Designing a nanobody against Mini-ribonuclease 3

How does a small antibody domain grip a surface that is rich in charge and offers little grease? That was the problem posed by this site on Mini-ribonuclease 3 from Ruminococcus, where glutamates and histidines lay along helices and loops. Such groups are comfortable in water, and a binder has to repay the cost of taking that water away. Nothing here was measured: the structures were computed, and every effect on binding came from a model's assessment of the interface.

The target sequence: MEPLTQAQARQYSPMALAFLGDSVYEVMVREYLLRQANQPAAKLHDQKVQLVCAAFQAAAAERLLPHLTEDEAGVYKRGRNANNTVPRHTSAQDYHRATGLESLFGYLHLTGAGERLEELFEIVMHTGETPAEE

The starting nanobody: QVQLVESGGGLVQAEGSLRLSCLVSGDIFSLALLGWYRQAPGKQREFVARIFDNGKTNYADSVRGRFTISKDNSKKTLYLQMGSLQPEDTAVYYCRLLFRGSYWGQGTQVTVSS

Here is the predicted structure of the unmutated complex.
């Protein structure tokens, strides 16, 4: 499918962008885990849950902020500030930040910014406090 | 404007060693994610190694144990120490800086002969 312009992609609501971005982000996490080691699917699923939860995404979003362009920061902030219903047992702050991250990923996907998605995903997965030993 | 200049490439025999350097202009060196990539003839550019602002590193499986990435913030220089070189390591090596976008050097040729 042909990429949208930035103006076209911004016409979508932040929650619509996050709807798409949830899947974009999860595909990237799943491929990342698959490439690390050949493991049983149950183990891959357990690891994936830890990397797609709101708390993890919120922490990653905070590390991303200094790396975002003005355009990207705007998309993130609109998603973070979107009025939504926070799931039970989830920090409202974490959920809003996670929504901002997903909105940004959805936006970048719609505009065909695959290399940029990979750049940001590098920061998400390699936050500088990862004991990826052994 | 951020500029990256690689050096240290050349011709080396198999099992030999080389050290690549990347001099970076600009104030964001210590804040950035820095890395090395390579492109062999007829292949896509591939990841080699990266180093984060906190000093944590990652390596491609094909170079783990043979290559070491490091940096010197005071000299704004990124390094790649390459040991146990094999002909398969022959490529143009690129330095990369990621902060609010990616900046790439022009590349330095590494050729490993049998």
């Amino acid at each position: 499918m042909e990429p949208l312009t930035q103006a076209q992609a911004r016409q979508y609501s932040p929650m619509a962008l996050a709807f798409l971005g949830d899947s974009v982000y999860e595909v990237m996490v799943r491929e990342y885990l698959l490439r690390q080691a050949n493991q049983p699917a149950a183990k891959l699923h357990d690891q994936k849950v830890q990397l797609v939860c709101a708390a993890f995404q919120a922490a990653a979003a905070e590390r991303l902020l200094p790396h975002l362009t003005e355009d990207e920061a705007g998309v993130y902030k609109r998603g973070r500030n979107a009025n939504n219903t926070v799931p039970r047992h989830t920090s409202a702050q974490d959920y809003h930040r996670a929504t901002g991250l997903e909105s940004l990923f959805g936006y970048l996907h719609l505009t065909g910014a695959g290399e940029r998605l990979e750049e940001l995903f590098e920061i998400v997965m390699h936050t500088g406090e990862t004991p990826a030993e052994e | 404007q951020v500029q990256l200049v690689e050096s240290g490439g050349g011709l080396v025999q198999a099992e030999g060693s080389l050290r690549l350097s990347c001099l970076v202009s600009g104030d964001i060196f210590s804040l950035a994610l820095l890395g090395w990539y390579r492109q062999a003839p007829g292949k896509q550019r591939e990841f080699v190694a990266r180093i984060f602002d906190n000093g944590k590193t990652n390596y491609a499986d094909s170079v783990r144990g043979r290559f070491t990435i490091s940096k010197d913030n005071s000299k704004k220089t990124l390094y790649l120490q390459m040991g146990s070189l094999q002909p398969e390591d022959t490529a143009v090596y690129y330095c990369r800086l990621l902060f609010r976008g990616s900046y790439w050097g022009q590349g330095t040729q590494v050729t490993v002969s049998s």

Numbering ran sequentially along each chain, without an antibody scheme. Each round altered the best design so far, which we will call the template. Substituted residues always belonged to the binder, and the partners they touched to the target.

Round 1. We began with Leu31 to Arg in CDR1 and Arg100 to Lys in CDR3. Leu31 had grazed the target's His67, while Arg100 had leaned on His67 and hydrogen-bonded to the Pro66 backbone. The predicted outcome was an improvement, and both substitutions entered the template. Arg31 stayed peripheral, but Lys100 lay along His67, Leu68 and Thr69, with a backbone-to-backbone hydrogen bond to His67. That broader fit may have helped, though neither change was tested alone.

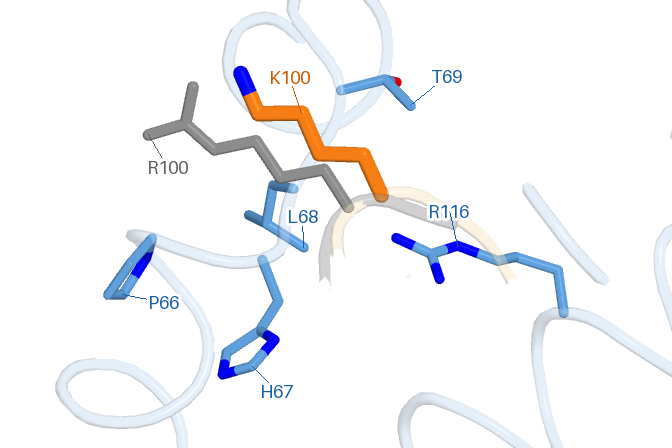
Arg100 to Lys, with the old side chain gray, the new one orange, and target residues including Pro66, His67, Leu68 and Thr69 blue. These views use one predicted model apiece and draw its polar contacts as dashes; some don't hold up in repeat predictions, and the text doesn't count them.

Round 2. Next came Lys56 to Leu in CDR2, with Lys100 to Tyr. Lys56 had run along the target's Gly128 to Pro131, bonding to the Gly128 backbone, and Lys100 had covered His67 to Thr69. The variant likely ranked far below the template as a binder. The model could not place it reliably, so there were no new contacts to say which substitution was responsible.

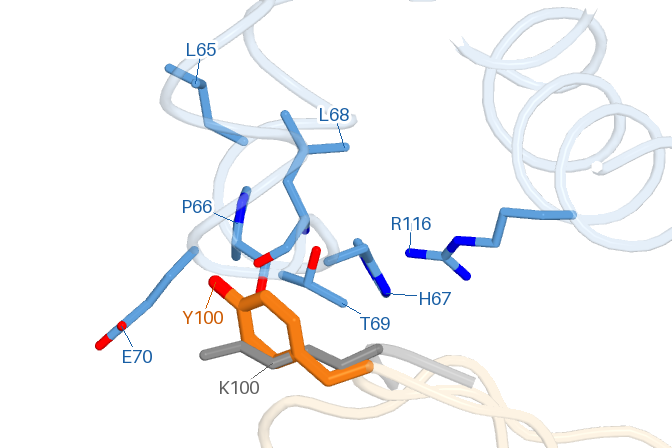
Lys100 to Tyr, laid onto the template's pose, near target Pro66, His67, Leu68 and Thr69.

Round 3. Thr57 to Val in CDR2 was paired with Gly101 to Asp in CDR3. Thr57 had brushed the target's Pro131, and Gly101 its Arg116 and Glu119. Predicted binding went down sharply, and no dependable complex emerged. A carboxylate near Glu119 could have been repelled, or the loop may have needed glycine's flexibility, but the valine could not be excluded.

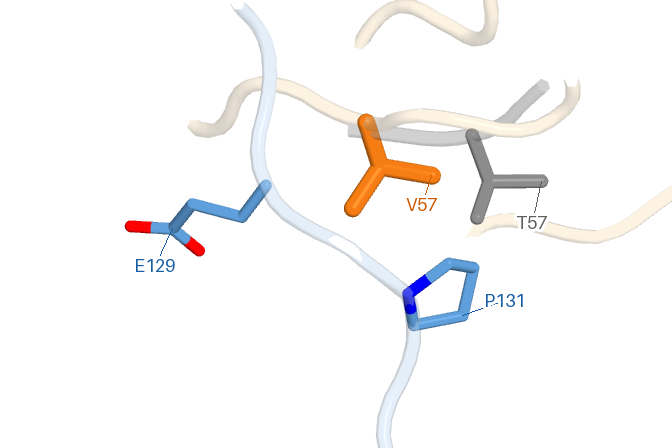
Thr57 to Val, near target Glu129 and Pro131.

Round 4. We then tried Asn58 to Glu, at a CDR2 position that had rested against the target's His126. The modelled interaction lost strength against the template. Glu58 only skimmed Met125, and the binder's Arg50 lost its hydrogen bond and packing with His126. Disturbing the contacts around that histidine probably carried the cost in this template.

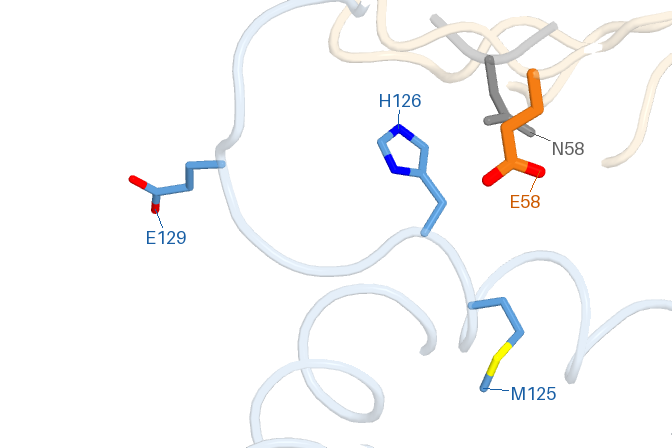
Asn58 to Glu, near target Met125, His126 and Glu129.

Round 5. Asp53 to Ser, in CDR2, replaced a residue that had formed a salt bridge with the target's Arg63. The computed result was better binding, and the serine was kept. Ser53 found no lasting partner, while the binder's Phe99 took over from Lys100 in making a backbone hydrogen bond with His67. These contacts did not clearly explain the gain.

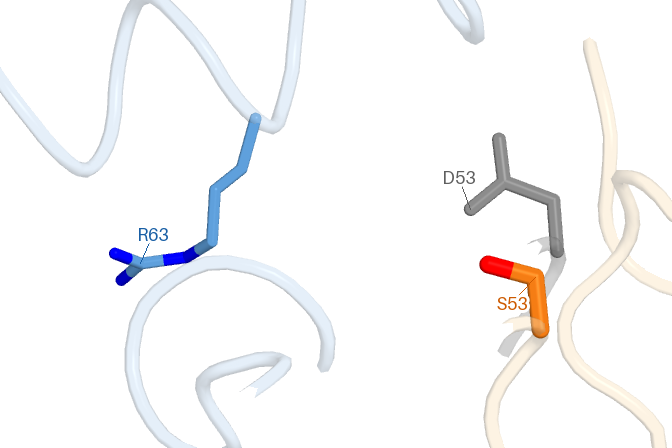
Asp53 to Ser, with target Arg63.

Round 6. Next door was Asn54 to Asp, where the amide had only lightly met the target's Thr127 and Gly128. This variant was expected to rank above the template, and it took its place. Asp54 hydrogen-bonded to His126, while the binder's Asn58 let go of that ring. A carboxylate is a good acceptor for a histidine NH, which plausibly accounted for the benefit.

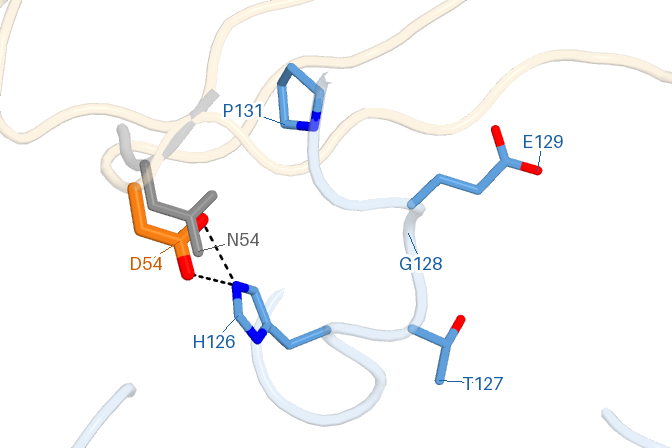
Asn54 to Asp, near target His126, Thr127 and Gly128.

Round 7. Asn58 to His came with Phe99 to Leu in CDR3. Asn58 by now had no regular partner, whereas Phe99 made its backbone hydrogen bond with the target's His67. Binding fell steeply in the prediction, leaving no trustworthy pose. Leucine has the same backbone groups, so any harm at 99 was presumably indirect, and the histidine might equally have been the cause.

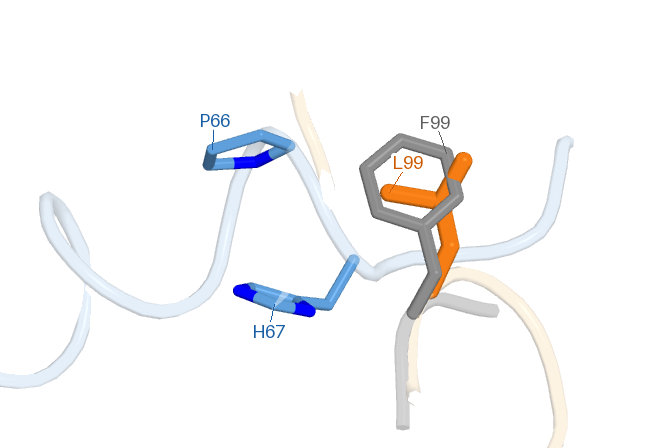
Phe99 to Leu, near target Pro66 and His67.

Round 8. We tried Leu33 to Val in CDR1, with Lys56 to Gly. Leu33 had pressed on the target's Glu122, and Lys56 on His126, Gly128 and Glu129. The predicted interaction gained strength, and both substitutions were carried forward. The smaller residues hardly reached the target, but the binder's Phe52 now packed against Glu122, and Asp54 against His126. Trimming the pair may have let those neighbours settle closer.

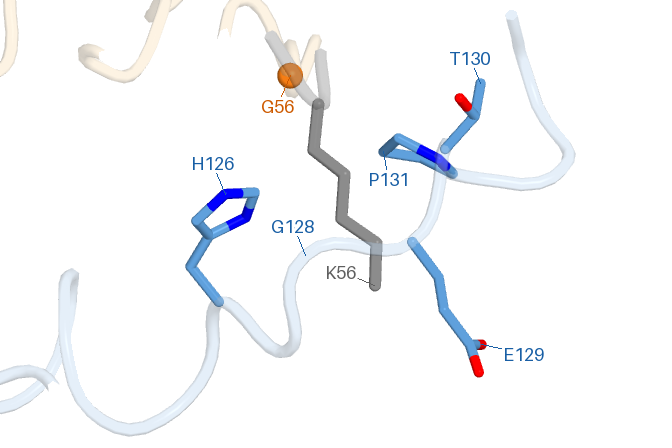
Lys56 to Gly, near target His126, Gly128 and Glu129.

Round 9. Asn58 to Glu returned, alongside Ser102 to Thr in CDR3. Asn58 had been idle at the interface, and Ser102 had hydrogen-bonded to the target's Glu119. The outcome was a decline in predicted binding. Glu58 found no partner and Thr102 kept the bond, but the binder's Tyr37 lost its hydrogen bond to Glu122, and Leu98 came away from Ile123. This pair alone could not assign the cause.

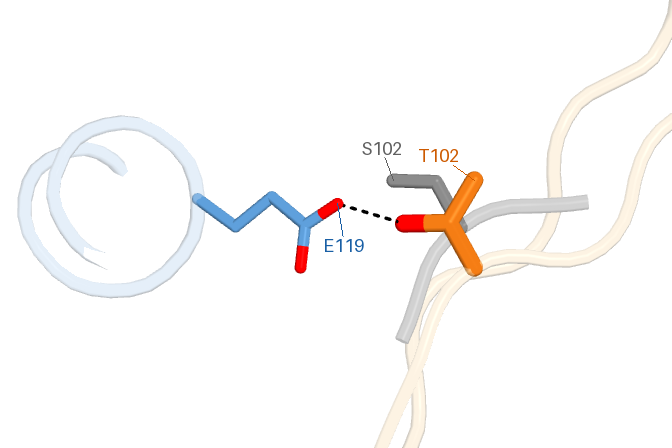
Ser102 to Thr, with target Glu119.

Round 10. Ser102 to Thr was then made by itself, again replacing the serine bonded to the target's Glu119. The design likely ranked below the template. The hydrogen bond survived, yet the same Tyr37 and Leu98 contacts disappeared. Threonine was therefore enough to cause a decline, perhaps because its extra methyl group nudged the binder against the helix.

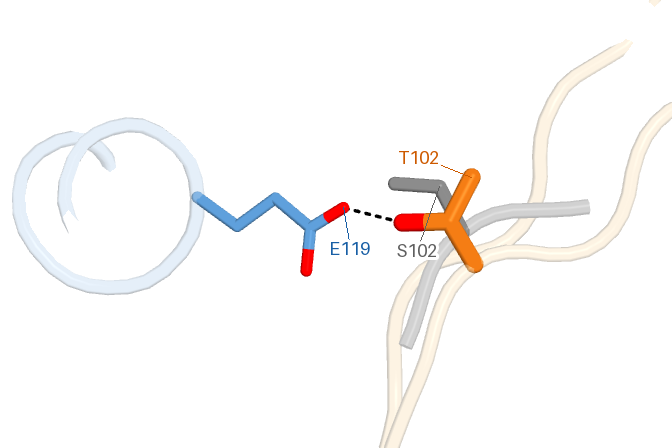
Ser102 to Thr as a single substitution, with target Glu119.

Round 11. Asn58 to Glu was also made alone, at a position still without a steady partner. Predicted binding stayed about where it was, and we retained the template. Glu58 remained unengaged, although the binder's Phe52 slipped off Glu122. This substitution had been costly in round 4, so position 58 seemed to matter more while it touched His126.

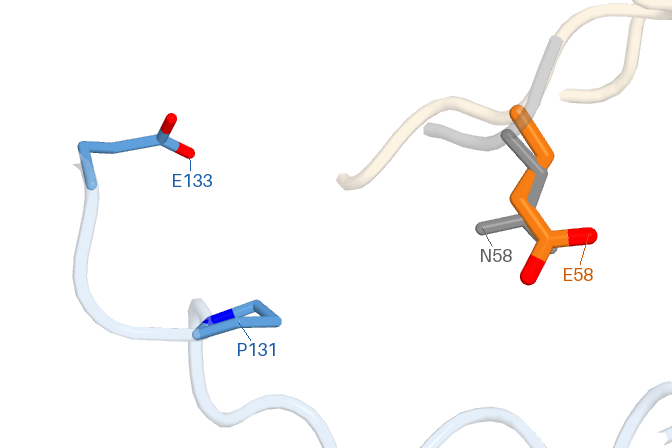
Asn58 to Glu, near target Pro131 and Glu133.

Round 12. The unengaged position was changed again, Asn58 to Glu, now with Ser102 to Arg at the contact with the target's Glu119. The computed interaction weakened relative to the template. Arg102 formed salt bridges with both Glu115 and Glu119, but the binder's Leu98 lost Ile123, which Val33 picked up. Since Glu58 alone had been neutral, arginine was the likelier cause. As with threonine, extra bulk may have outweighed good polar pairing.

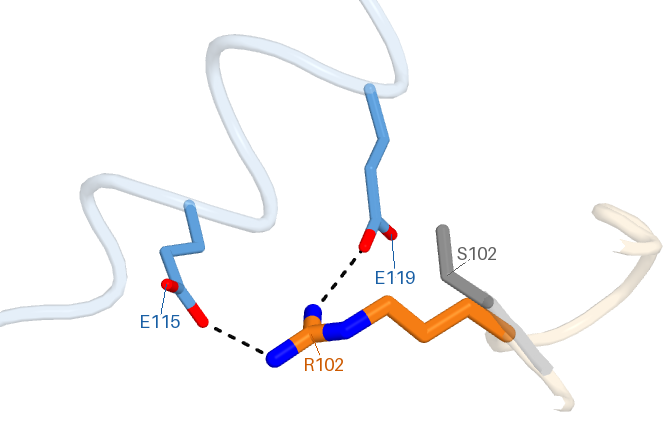
Ser102 to Arg, with target Glu115 and Glu119.

Round 13. Val33 to Ile was combined with Tyr59 to Leu in CDR2. Val33 had faintly touched the target's His67, Glu122 and Ile123, and Tyr59 had no consistent contact. The modelled result was a large decline. Ile33 packed on His67 and Ile123, while the binder's Phe52 lost Glu122 and Leu98 lost Ile123. Isoleucine may have crowded them, or Leu59, which stayed clear of the target, may have unsettled the nanobody itself.

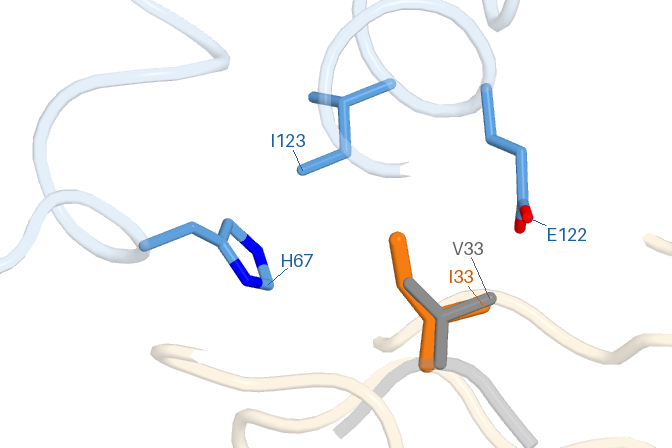
Val33 to Ile, near target His67, Glu122 and Ile123.

Round 14. Ser53 to Asp restored the original residue where serine had no fixed partner. The variant was predicted to rank alongside the template, and was not adopted. Asp53 merely grazed the target's His67, without recovering its salt bridge. Serine's earlier advantage apparently depended on its surroundings.

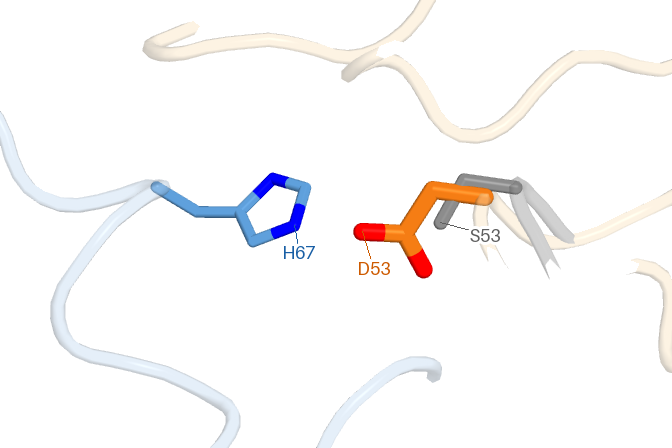
Ser53 to Asp, near target His67.

Round 15. Phe52 to Tyr added a hydroxyl to the CDR2 ring that lay on the target's Glu122 and His126. Expected binding held steady, so the template stood. Tyr52 kept the His126 packing and traded its packing on Glu122 for a hydrogen bond to that residue's backbone, seemingly an even exchange.

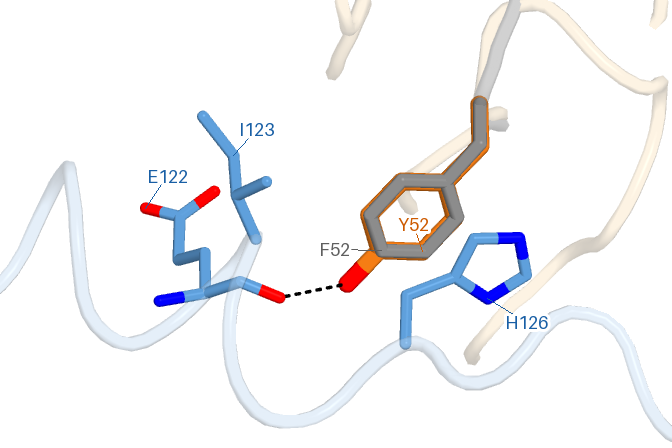
Phe52 to Tyr, near target Glu122, Ile123 and His126.

Round 16. Phe52 to Thr put a small polar group in place of that same ring on Glu122 and His126. The predicted interaction lost a great deal of strength. The pose shifted, Thr52 scarcely reached the target, and the binder's Asp54 lost His126, although Arg50 engaged it. Together with the tyrosine result, this suggested that an aromatic ring held the histidine contact in place.

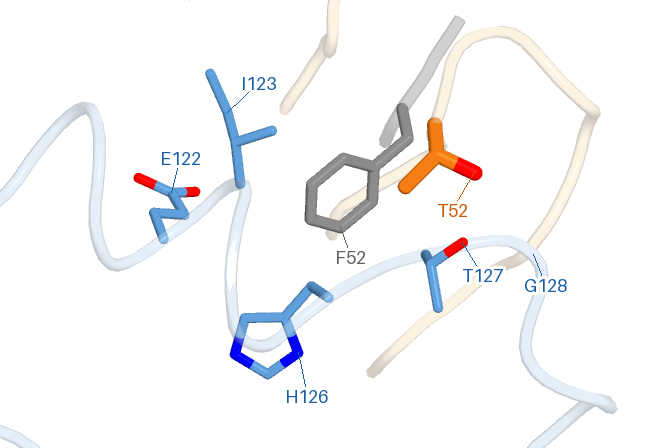
Phe52 to Thr, near target Glu122, His126, Thr127 and Gly128.

Round 17. Arg31 to Ile changed a CDR1 residue that had only brushed the target's His67. The prediction showed essentially no change, and arginine stayed. Ile31 was just as marginal. Elsewhere the binder's Asp54 paired with Arg63 and Asn58 with Glu129, perhaps offsetting the loss of the Tyr37 and Leu98 contacts.

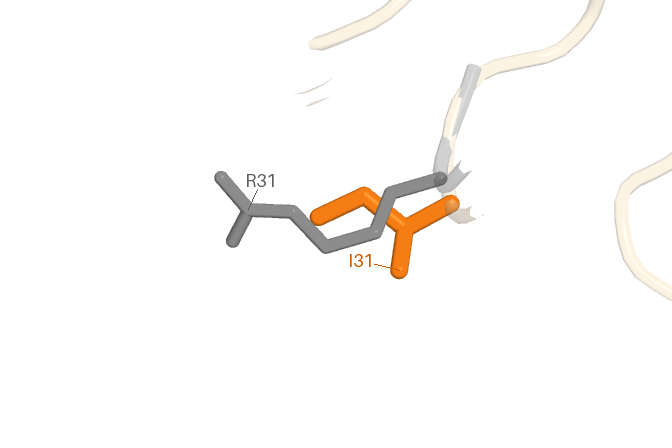
Arg31 to Ile, with no target residue close enough to be drawn.

The best design overall was thus the template from round 8, carrying Arg31, Val33, Ser53, Asp54, Gly56 and Lys100. It was predicted to bind far better than the starting nanobody, with a confidently modelled interface.

Its sequence: QVQLVESGGGLVQAEGSLRLSCLVSGDIFSRAVLGWYRQAPGKQREFVARIFSDGGTNYADSVRGRFTISKDNSKKTLYLQMGSLQPEDTAVYYCRLLFKGSYWGQGTQVTVSS

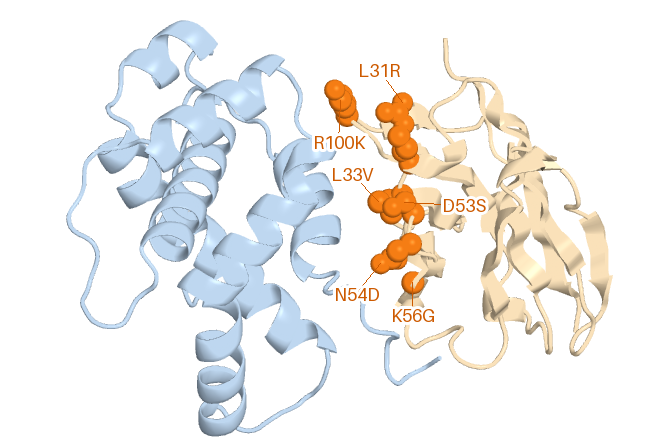
The whole final complex, with the target pale blue, the binder pale orange and the side chains that differ from the start as orange spheres.

So what did this target want? The predictions favored cationic and hydrogen-bonding partners for its glutamates. The binder's Arg50, Arg96 and Tyr37 surrounded Glu122, and its Arg64 paired with Glu133, although none of these was varied. The target's His126 was best served by an aromatic ring at binder position 52 and an aspartate at 54. Its Glu119 suited a small hydroxyl at 102, beside the nonpolar Leu98 resting on Glu119 and Ile123, while Lys100 lay along the target's His67 and Leu68.

Small residues at binder positions 33 and 56 were favored as a pair, and 31, 53 and 58 tolerated the single changes tried in the final template. The predictions argued against removing the ring at 52 or enlarging 102, even to gain salt bridges. They also urged caution over binder residues 99 to 101, though the steep losses there all came from paired substitutions.